# Design review: a nanobody against an Asp23/Gls24 family protein

The target is the Asp23/Gls24 family envelope stress response protein from Corynebacterium lizhenjunii.

Target sequence: MRLSPETAHLVRDAVLSVPGVAELHGGSFGEVALLFPGQRVTGLRPVSARDDSHLEVHVTVAFDPTGGSQAPNLQELAADVQRAAAQACPELERVDVIIADLKETS

Starting nanobody, numbered sequentially along the chain: EVQLQASGGGLVQAGGSLRLSCAASGRTSRIIIMAWFRQAPGKEREFVTAIEWATGNTSYTDSVKGRFTISRDNAKNTVYLEMNSLKPEDTAVYYCATGLYFSLRRFPQPEGYDYWGQGTQVTVSS

Computed backbone of the complex, before any changes:
């Protein structure tokens, strides 16, 4: 199975709509991305070079260090991102969410 | 880049209590998650508990729920493990670990962690 550029953008947009997600994270050197002729989708990386059905989704999470106890925990946020990606592309067999960074909202 | 120092282990009778500490030093500003694992002789290292550094949310393996409590002191870059109602099956070397990313799939597995302490022995006699 291969993701189309259109489907990859739908996955990205669904992930960005999850409350608490600040951005897709491209890795330390921009190495985390799906590549297409003439374009790329940051933060999405297939685990296998030949099959996109197992997809890593890398995100930066926003948090309020002063509001602490009321913020969603990372497990709940990761599960929300996983669900959003799977809903945007039902052909995905597995979505692994990587929270690669935290960003303070203040 | 991150160094972890675990302490507080010892010998205790069944039903007793111990408190473990794990102090982090080095580049601690990027810590996202800290955890305790344990390894009994002849067994694989197993997940005990984790705490999300920024949020304070916790997770526990079933066999320790209600008996063990993880906590953090972010100012001291330290996590604690309070172990109560100890049983002989809790006997193990306890390792603290820290992760610079969080993965829902990997956080209960050693592969989810980037830096490890040397471990501290806990022995529970019957």
């Amino acid at each position: 199975m291969r993701l189309s550029p259109e489907t990859a953008h739908l996955v990205r947009d669904a992930v960005l709509s999850v409350p608490g997600v600040a951005e897709l994270h491209g890795g330390s050197f921009g190495e985390v991305a799906l590549l297409f002729p003439g374009q790329r989708v940051t933060g999405l990386r297939p685990v296998s070079a030949r099959d996109d059905s197992h997809l890593e989704v890398h995100v930066t999470v926003a948090f309020d260090p002063t509001g602490g106890s009321q913020a969603p925990n990372l497990q709940e946020l990761a599960a929300d991102v996983q669900r959003a990606a799977a809903q945007a592309c039902p052909e995905l067999e597995r979505v692994d969410v990587i929270i690669a960074d935290l960003k303070e909202t203040s | 880049e991150v160094q972890l120092q675990a302490s507080g282990g010892g010998l205790v009778q069944a039903g007793g209590s111990l408190r473990l500490s794990c102090a982090a030093s080095g580049r601690t500003s990027r810590i996202i998650i800290m955890a305790w694992f344990r390894q009994a002789p002849g067994k694989e290292r197993e997940f005990v508990t984790a705490i999300e550094w920024a949020t304070g949310n916790t997770s526990y393996t079933d066999s320790v729920k209600g008996r063990f409590t993880i906590s953090r002191d972010n100012a001291k870059n330290t996590v604690y493990l309070e172990m109560n109602s100890l049983k002989p099956e809790d006997t193990a070397v306890y390792y603290c670990a820290t992760g610079l990313y969080f993965s829902l799939r990997r956080f209960p597995q050693p592969e989810g962690y980037d830096y490890w302490g040397q471990g501290t022995q806990v022995t529970v006699s019957s």

All structures and binding effects here are computed from modelled interfaces, not measured.

## Trial 1: Arg30Tyr

The prediction places Arg30Tyr far below the reference, the best design so far, which here is the starting nanobody. Arg30, in CDR1, only grazes target Ala100, yet with tyrosine there is no reliable model of the complex. The swap trades a flexible cation for an aromatic ring, but so slight a contact does not explain so large a loss.

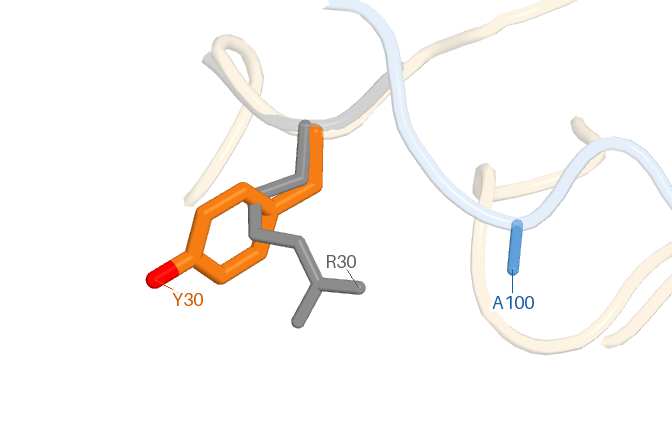
Arg30Tyr overlaid on the reference pose, with the old side chain in gray, the new one in orange and target Ala100 in blue. In every panel, a dashed line is a polar contact in that particular model; the description keeps to bonds found in a majority of the models.

## Trial 2: Glu52Thr/Phe102Trp

The Glu52Thr/Phe102Trp variant is predicted to perform far worse than the reference. Glu52, in CDR2, hydrogen-bonds to the backbone of target Leu74 and Gln75, while Phe102, in CDR3, rests against those residues and target Ile99. The variant cannot be placed with confidence. Threonine may be too short or tryptophan too bulky, and the pair does not separate these possibilities.

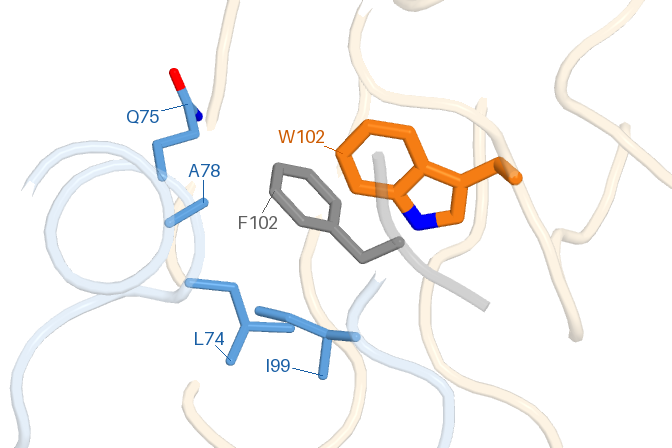
Phe102Trp overlaid on the reference pose, with target Leu74, Gln75, Ala78 and Ile99.

## Trial 3: Phe102Tyr

Phe102Tyr yields a binder expected to grip the target less firmly than the reference. Tyrosine keeps the packing against target Leu74, Gln75 and Ile99 and the backbone hydrogen bond to Ile99, and binder Ile32 gains contact with target Ala100. These contacts do not explain the decline, though a hydroxyl may be costly to bury among largely nonpolar neighbours.

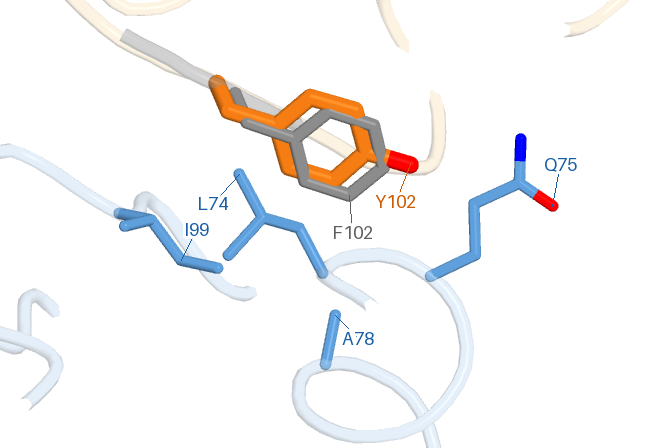
Phe102Tyr beside target Leu74, Gln75, Ala78 and Ile99.

## Trial 4: Ile32Glu/Arg105Ser

With Ile32Glu/Arg105Ser, the binder's predicted hold is far weaker than that of the reference. Ile32, in CDR1, lies against target Asp101 and Leu102. Arg105, in CDR3, forms a salt bridge with target Asp96 while touching the like-charged Arg94. No dependable binding pose remains after the swaps. An acid near Asp101 and the loss of the bridge could each hurt, but neither is isolated.

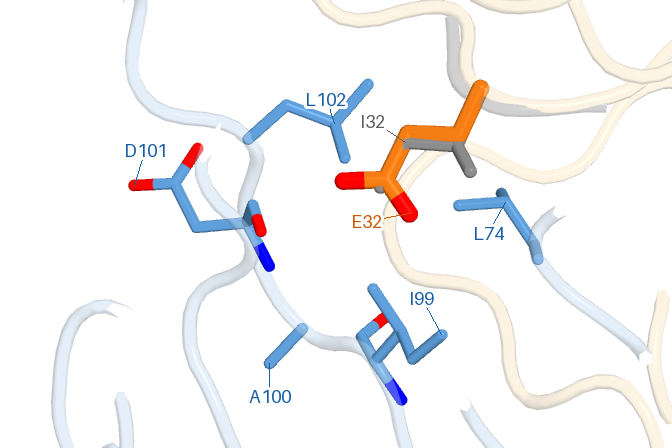
Ile32Glu overlaid on the reference pose, near target Ala100, Asp101 and Leu102.

## Trial 5: Phe102Leu

Assessed computationally, Phe102Leu underperforms the reference. The binder's new leucine keeps the backbone bond to target Ile99, but packs only against target Leu74, giving up Gln75 and Ile99. Nearby, binder Glu52 gains a hydrogen bond to target Gln75, and binder Leu104 leaves Gln75 and bonds to the backbone of target Val97. The smaller side chain probably underfills the space that the ring occupies.

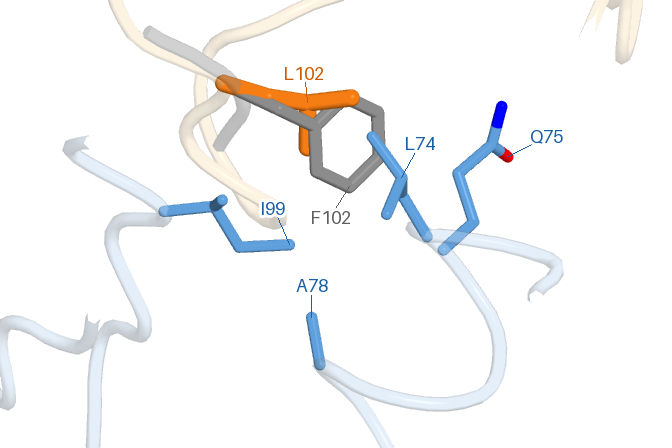
Phe102Leu beside target Leu74, Gln75, Ala78 and Ile99.

## Trial 6: Glu52Ala

Modelling places Glu52Ala far below the reference. Binder Glu52 sits against target Asn73 and Leu74 and bonds to the backbone of Leu74 and Gln75, at the start of a helix. Alanine cannot make these bonds, and no convincing complex emerges. Helix starts expose backbone NH groups that suit a carboxylate, so the glutamate probably serves as an anchoring cap.

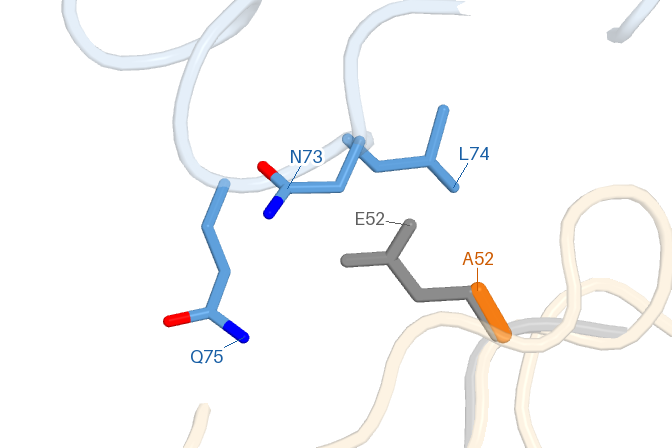
Glu52Ala overlaid on the reference pose, with target Asn73, Leu74 and Gln75.

## Trial 7: Glu52Ala/Phe107Trp

The Glu52Ala/Phe107Trp variant performs far worse than the reference in the prediction. It removes the bonds to the target helix and enlarges the CDR3 ring that lies against target Gln75, leaving the pose uncertain. Since Glu52Ala alone produces a large loss, this trial says little about the tryptophan.

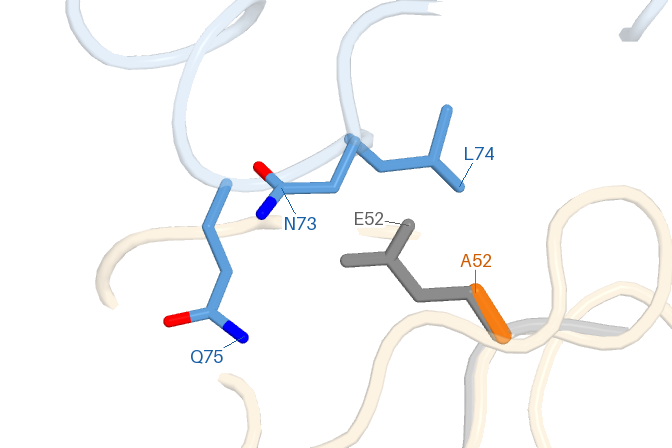
Glu52Ala from the double swap, overlaid on the reference pose beside target Asn73, Leu74 and Gln75.

## Trial 8: Arg30Ile

Arg30Ile yields a binder predicted to grip far less firmly than the reference. Arginine's glancing contact with target Ala100 again fails to explain why the variant has no trustworthy pose. Both isoleucine and tyrosine remove a charge and add hydrophobic surface, so CDR1 may need a flexible or charged residue here.

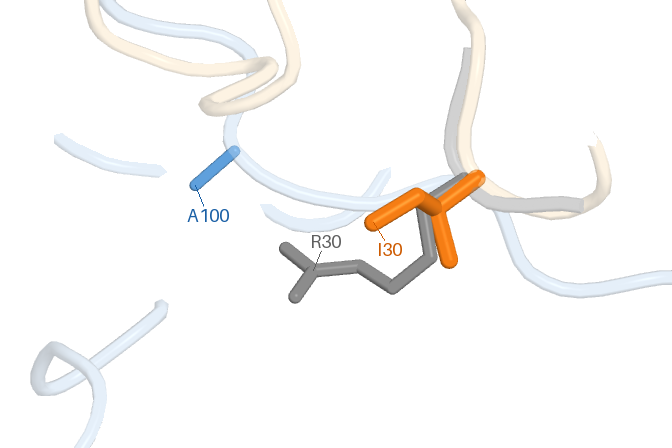
Arg30Ile overlaid on the reference pose, near target Ala100.

## Trial 9: Ile32Met/Ser59Tyr

With Ile32Met/Ser59Tyr, the modelled hold is far weaker than that of the reference. Binder Ile32 contacts target Asp101 and Leu102, and Ser59, in CDR2, hydrogen-bonds to target Gln75. The variant's placement is too uncertain to assign new contacts. Tyrosine may crowd Gln75, or methionine may fit less well than branched isoleucine.

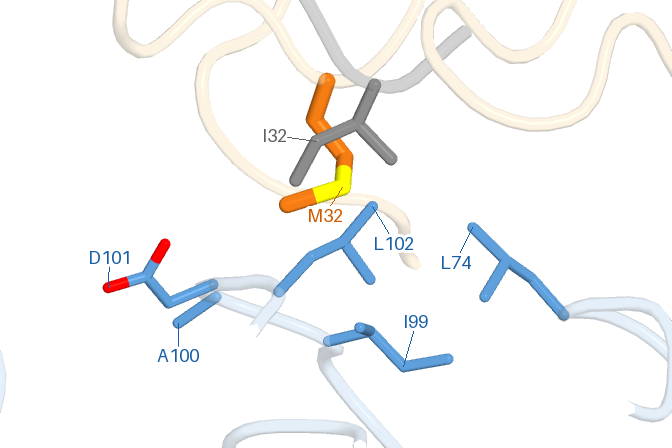
Ile32Met with target Leu74, Ile99, Ala100, Asp101 and Leu102.

## Trial 10: Phe107His

In the computed assessment, Phe107His underperforms the reference by a wide margin. Phenylalanine lies against target Gln75, whereas histidine hardly reaches it, and binder Ser59 loses its hydrogen bond to the same residue. The smaller, more polar ring seems to give this glutamine too little support.

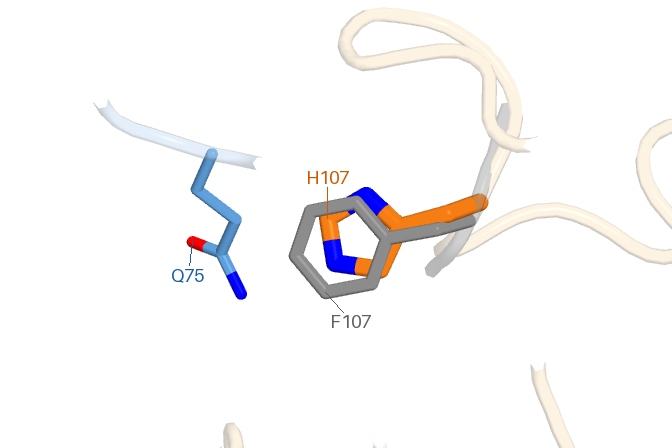
Phe107His beside target Gln75.

## Trial 11: Phe102Glu/Phe107Tyr

The prediction puts Phe102Glu/Phe107Tyr far below the reference. Both binder phenylalanines contact target Gln75, with Phe102 also covering target Leu74 and Ile99, and the variant finds no reliable pose. A charge on that nonpolar patch is a plausible cause, although the tyrosine's share is unknown.

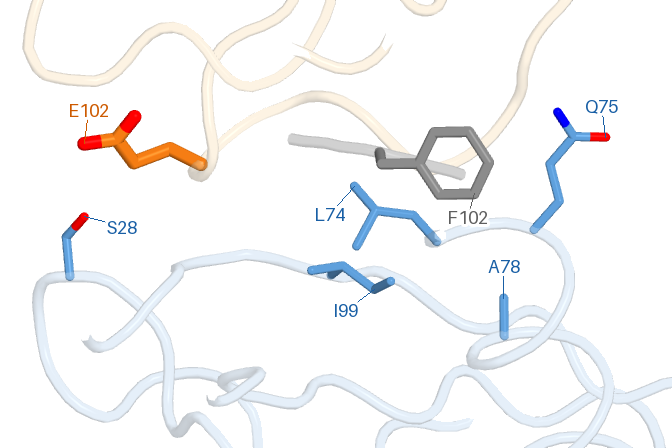
Phe102Glu overlaid on the reference pose, near target Leu74, Gln75 and Ile99.

## Trial 12: Asn57Thr

The Asn57Thr variant is expected to perform worse than the reference, which remains the starting nanobody. Either side chain at this CDR2 position rests against target Asn73, so the contacts leave the loss unexplained. Threonine's branching may suit the loop less well.

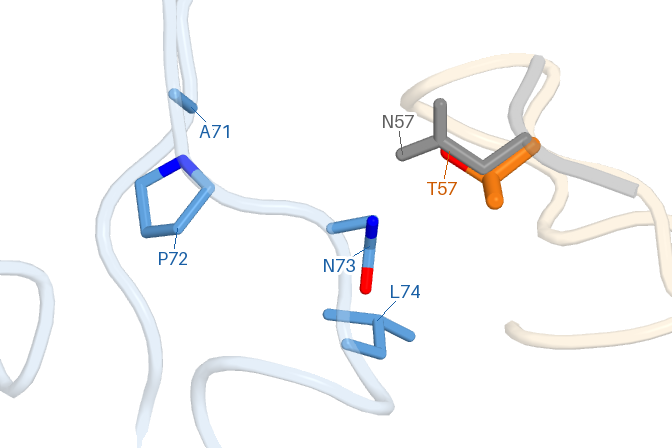
Asn57Thr with target Ala71, Pro72, Asn73 and Leu74.

## Trial 13: Phe107Trp

Phe107Trp yields a binder predicted to grip more firmly than the reference, and the swap is carried forward. The larger ring still lies against target Gln75, but its CDR3 neighbours adjust. Binder Phe102 gains target Ala78, while binder Leu104 trades target Gln75 and Ala79 for Gln82 and a backbone hydrogen bond with Val97. The benefit may come from seating the loop better between the target's helix and strand.

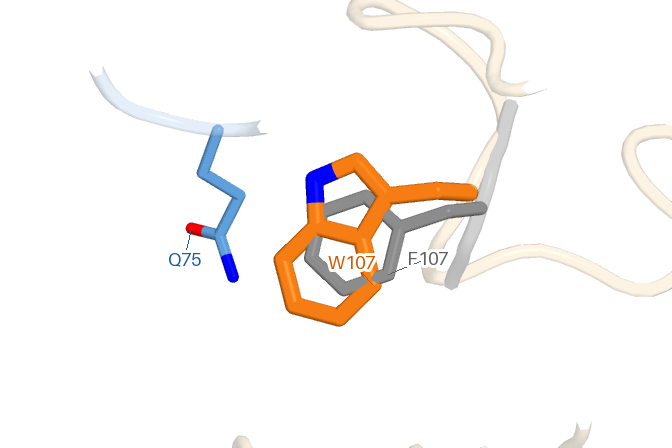
Phe107Trp beside target Gln75.

## Trial 14: Tyr101Ala/Leu104Tyr

With Tyr101Ala/Leu104Tyr, the predicted hold is about as firm as that of the new reference, and neither CDR3 swap is kept. Binder Tyr101 packs against target Ile98 and Ala100, which alanine only brushes. Tyrosine at 104 retains leucine's contacts with target Ala78, Gln82 and Val97 and adds Gln75 and Ala79, while binder Phe102 loses Ala78. The swaps could offset each other or both be neutral.

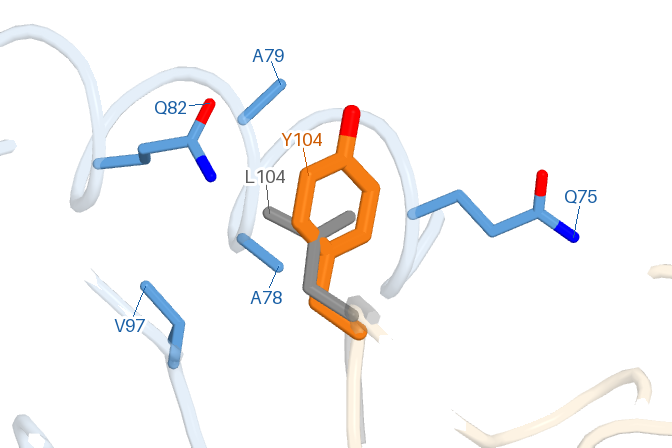
Leu104Tyr with target Gln75, Ala78, Ala79, Gln82 and Val97.

## Trial 15: Ala54Val/Trp107Phe

Assessed in the model, Ala54Val/Trp107Phe performs like the reference, which stays unchanged. Restoring binder Phe107 reverses the CDR3 adjustments of trial 13. In CDR2, valine keeps alanine's contact with target Phe63 and also reaches target Leu102. This variant is simply the starting nanobody plus Ala54Val, so the added nonpolar packing appears to be worth about as much as the tryptophan.

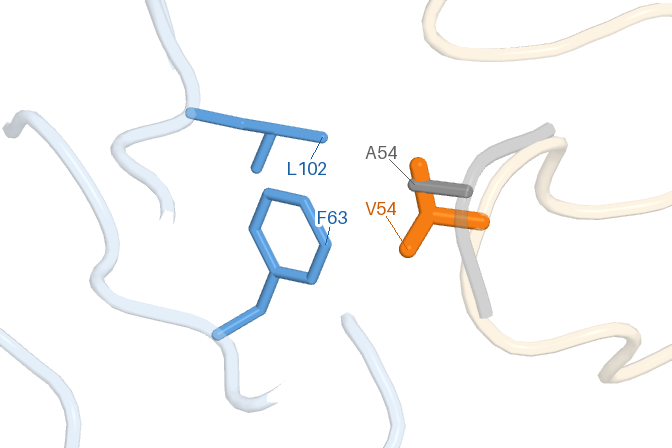
Ala54Val beside target Phe63 and Leu102.

## Trial 16: Ala54Ile/Thr55Leu

Modelling places Ala54Ile/Thr55Leu above the reference, and both swaps join Trp107 in the new reference. The original CDR2 residues each contact target Phe63. Their replacements keep that contact, with Ile54 extending to target Leu102 and Leu55 to target Leu74. Fuller coverage of this hydrophobic patch probably explains the gain, though neither swap can be credited alone.

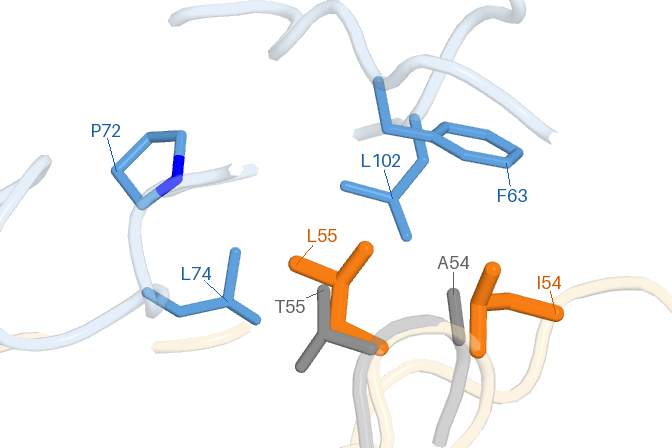
Ala54Ile/Thr55Leu with target Phe63, Pro72, Leu74 and Leu102.

## Trial 17: Tyr101Ala

The Tyr101Ala variant is predicted to perform on par with the reference and is not adopted. The ring's packing against target Ile98 and Ala100 gives way to faint contact with Ile98, Ile99 and Ala100. Although it sits in the interface, the ring apparently adds little, in agreement with trial 14.

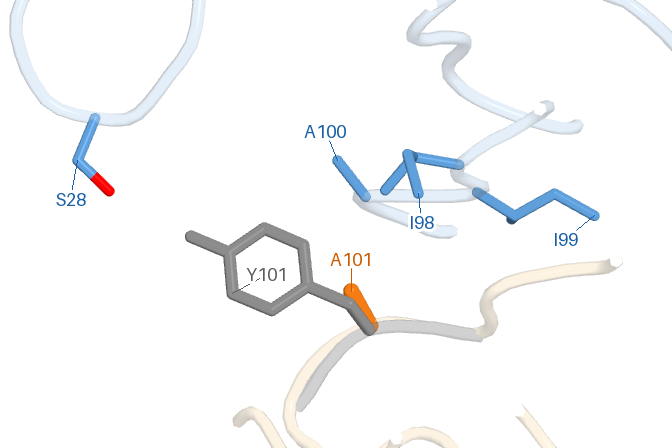
Tyr101Ala with target Ser28, Ile98, Ile99 and Ala100.

## Trial 18: Met34Ala/Leu104Tyr

Met34Ala/Leu104Tyr yields a binder expected to grip about as firmly as the reference, so neither swap is retained. Position 34, in CDR1, makes no lasting target contact with either side chain. Binder Tyr104 again adds target Gln75 and Ala79 and preserves the backbone bond to Val97, while binder Leu55 gains target Leu102. The extra contacts bring no clear net benefit.

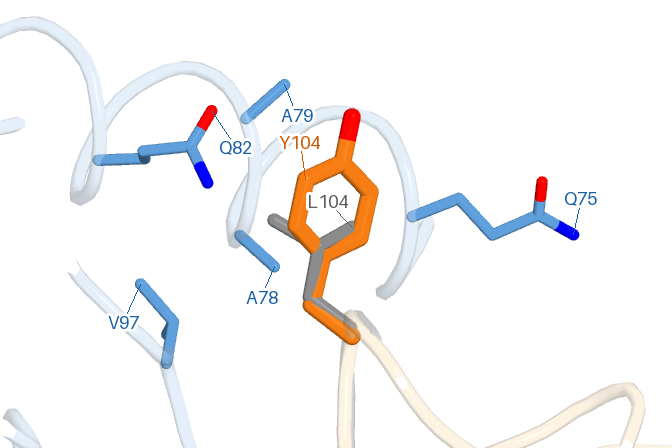
Leu104Tyr beside target Gln75, Ala78, Ala79, Gln82 and Val97.

## Trial 19: Arg30Lys

With Arg30Lys, the computed hold roughly matches the reference, and arginine stays. Neither residue touches the target consistently in this design. Tolerance of lysine, set against the losses with tyrosine and isoleucine, suggests that positive charge or flexibility matters. However, those earlier swaps are on the starting nanobody, and the present reference may be more forgiving.

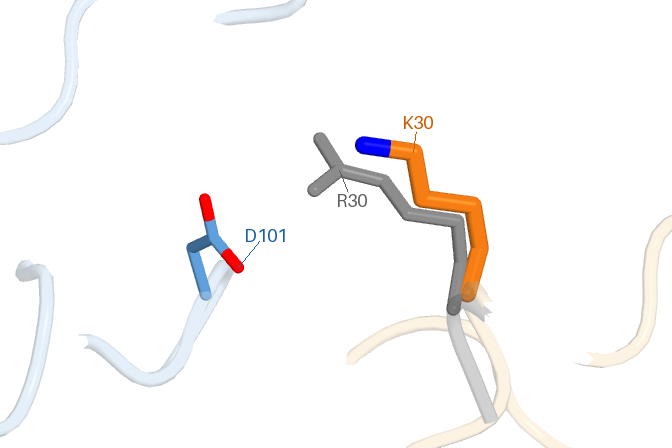
Arg30Lys with target Asp101.

## The final design: Ala54Ile/Thr55Leu/Phe107Trp

The best design overall is the one from trial 16. Its predicted binding is far better than that of the starting nanobody, and its interface is modelled with confidence.

Final sequence: EVQLQASGGGLVQAGGSLRLSCAASGRTSRIIIMAWFRQAPGKEREFVTAIEWILGNTSYTDSVKGRFTISRDNAKNTVYLEMNSLKPEDTAVYYCATGLYFSLRRWPQPEGYDYWGQGTQVTVSS

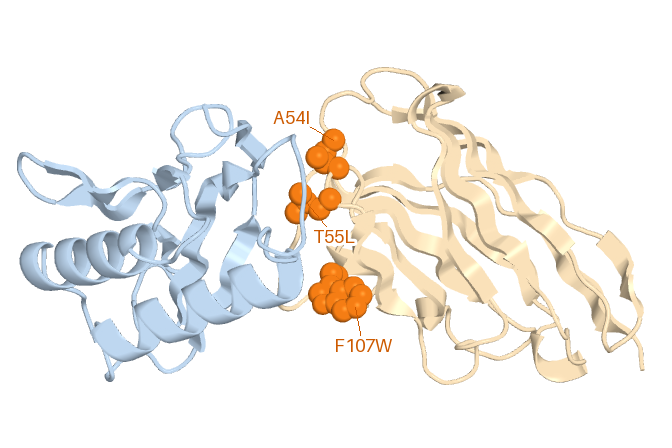
The whole final complex, with the target in pale blue, the binder in pale orange and the Ala54Ile/Thr55Leu/Phe107Trp side chains as orange spheres.

## What this target wants from a binder

The predictions favor a binder built around the start of the target helix, at Leu74 and Gln75. Binder Glu52 supplies a carboxylate to the backbone there, and removing it is very costly. Binder position 102 prefers phenylalanine to leucine or tyrosine, even though all three bond to the backbone of target Ile99. Position 107 favors a large aromatic against target Gln75, with tryptophan ahead of phenylalanine and histidine far behind.

Next to the helix, the predictions reward larger aliphatic side chains over target Phe63, Leu74 and Leu102, as supplied by binder Ile54 and Leu55 together. They also favor asparagine over threonine at binder position 57, and a long cationic residue over a hydrophobic one at 30, for reasons the contacts do not reveal.

Binder Ile32, Ser59 and Arg105 are prudent to keep, though the evidence comes only from paired swaps, and Arg105 no longer bridges to target Asp96 in the final model. Binder positions 101 and 104 are more permissive: alanine is tolerated at 101, and tyrosine, tried only in pairs, at 104, where the backbone bond to target Val97 persists. The changes to avoid, on these predictions, are shortening Glu52, replacing Phe102, putting a small polar ring at 107 and making position 30 hydrophobic.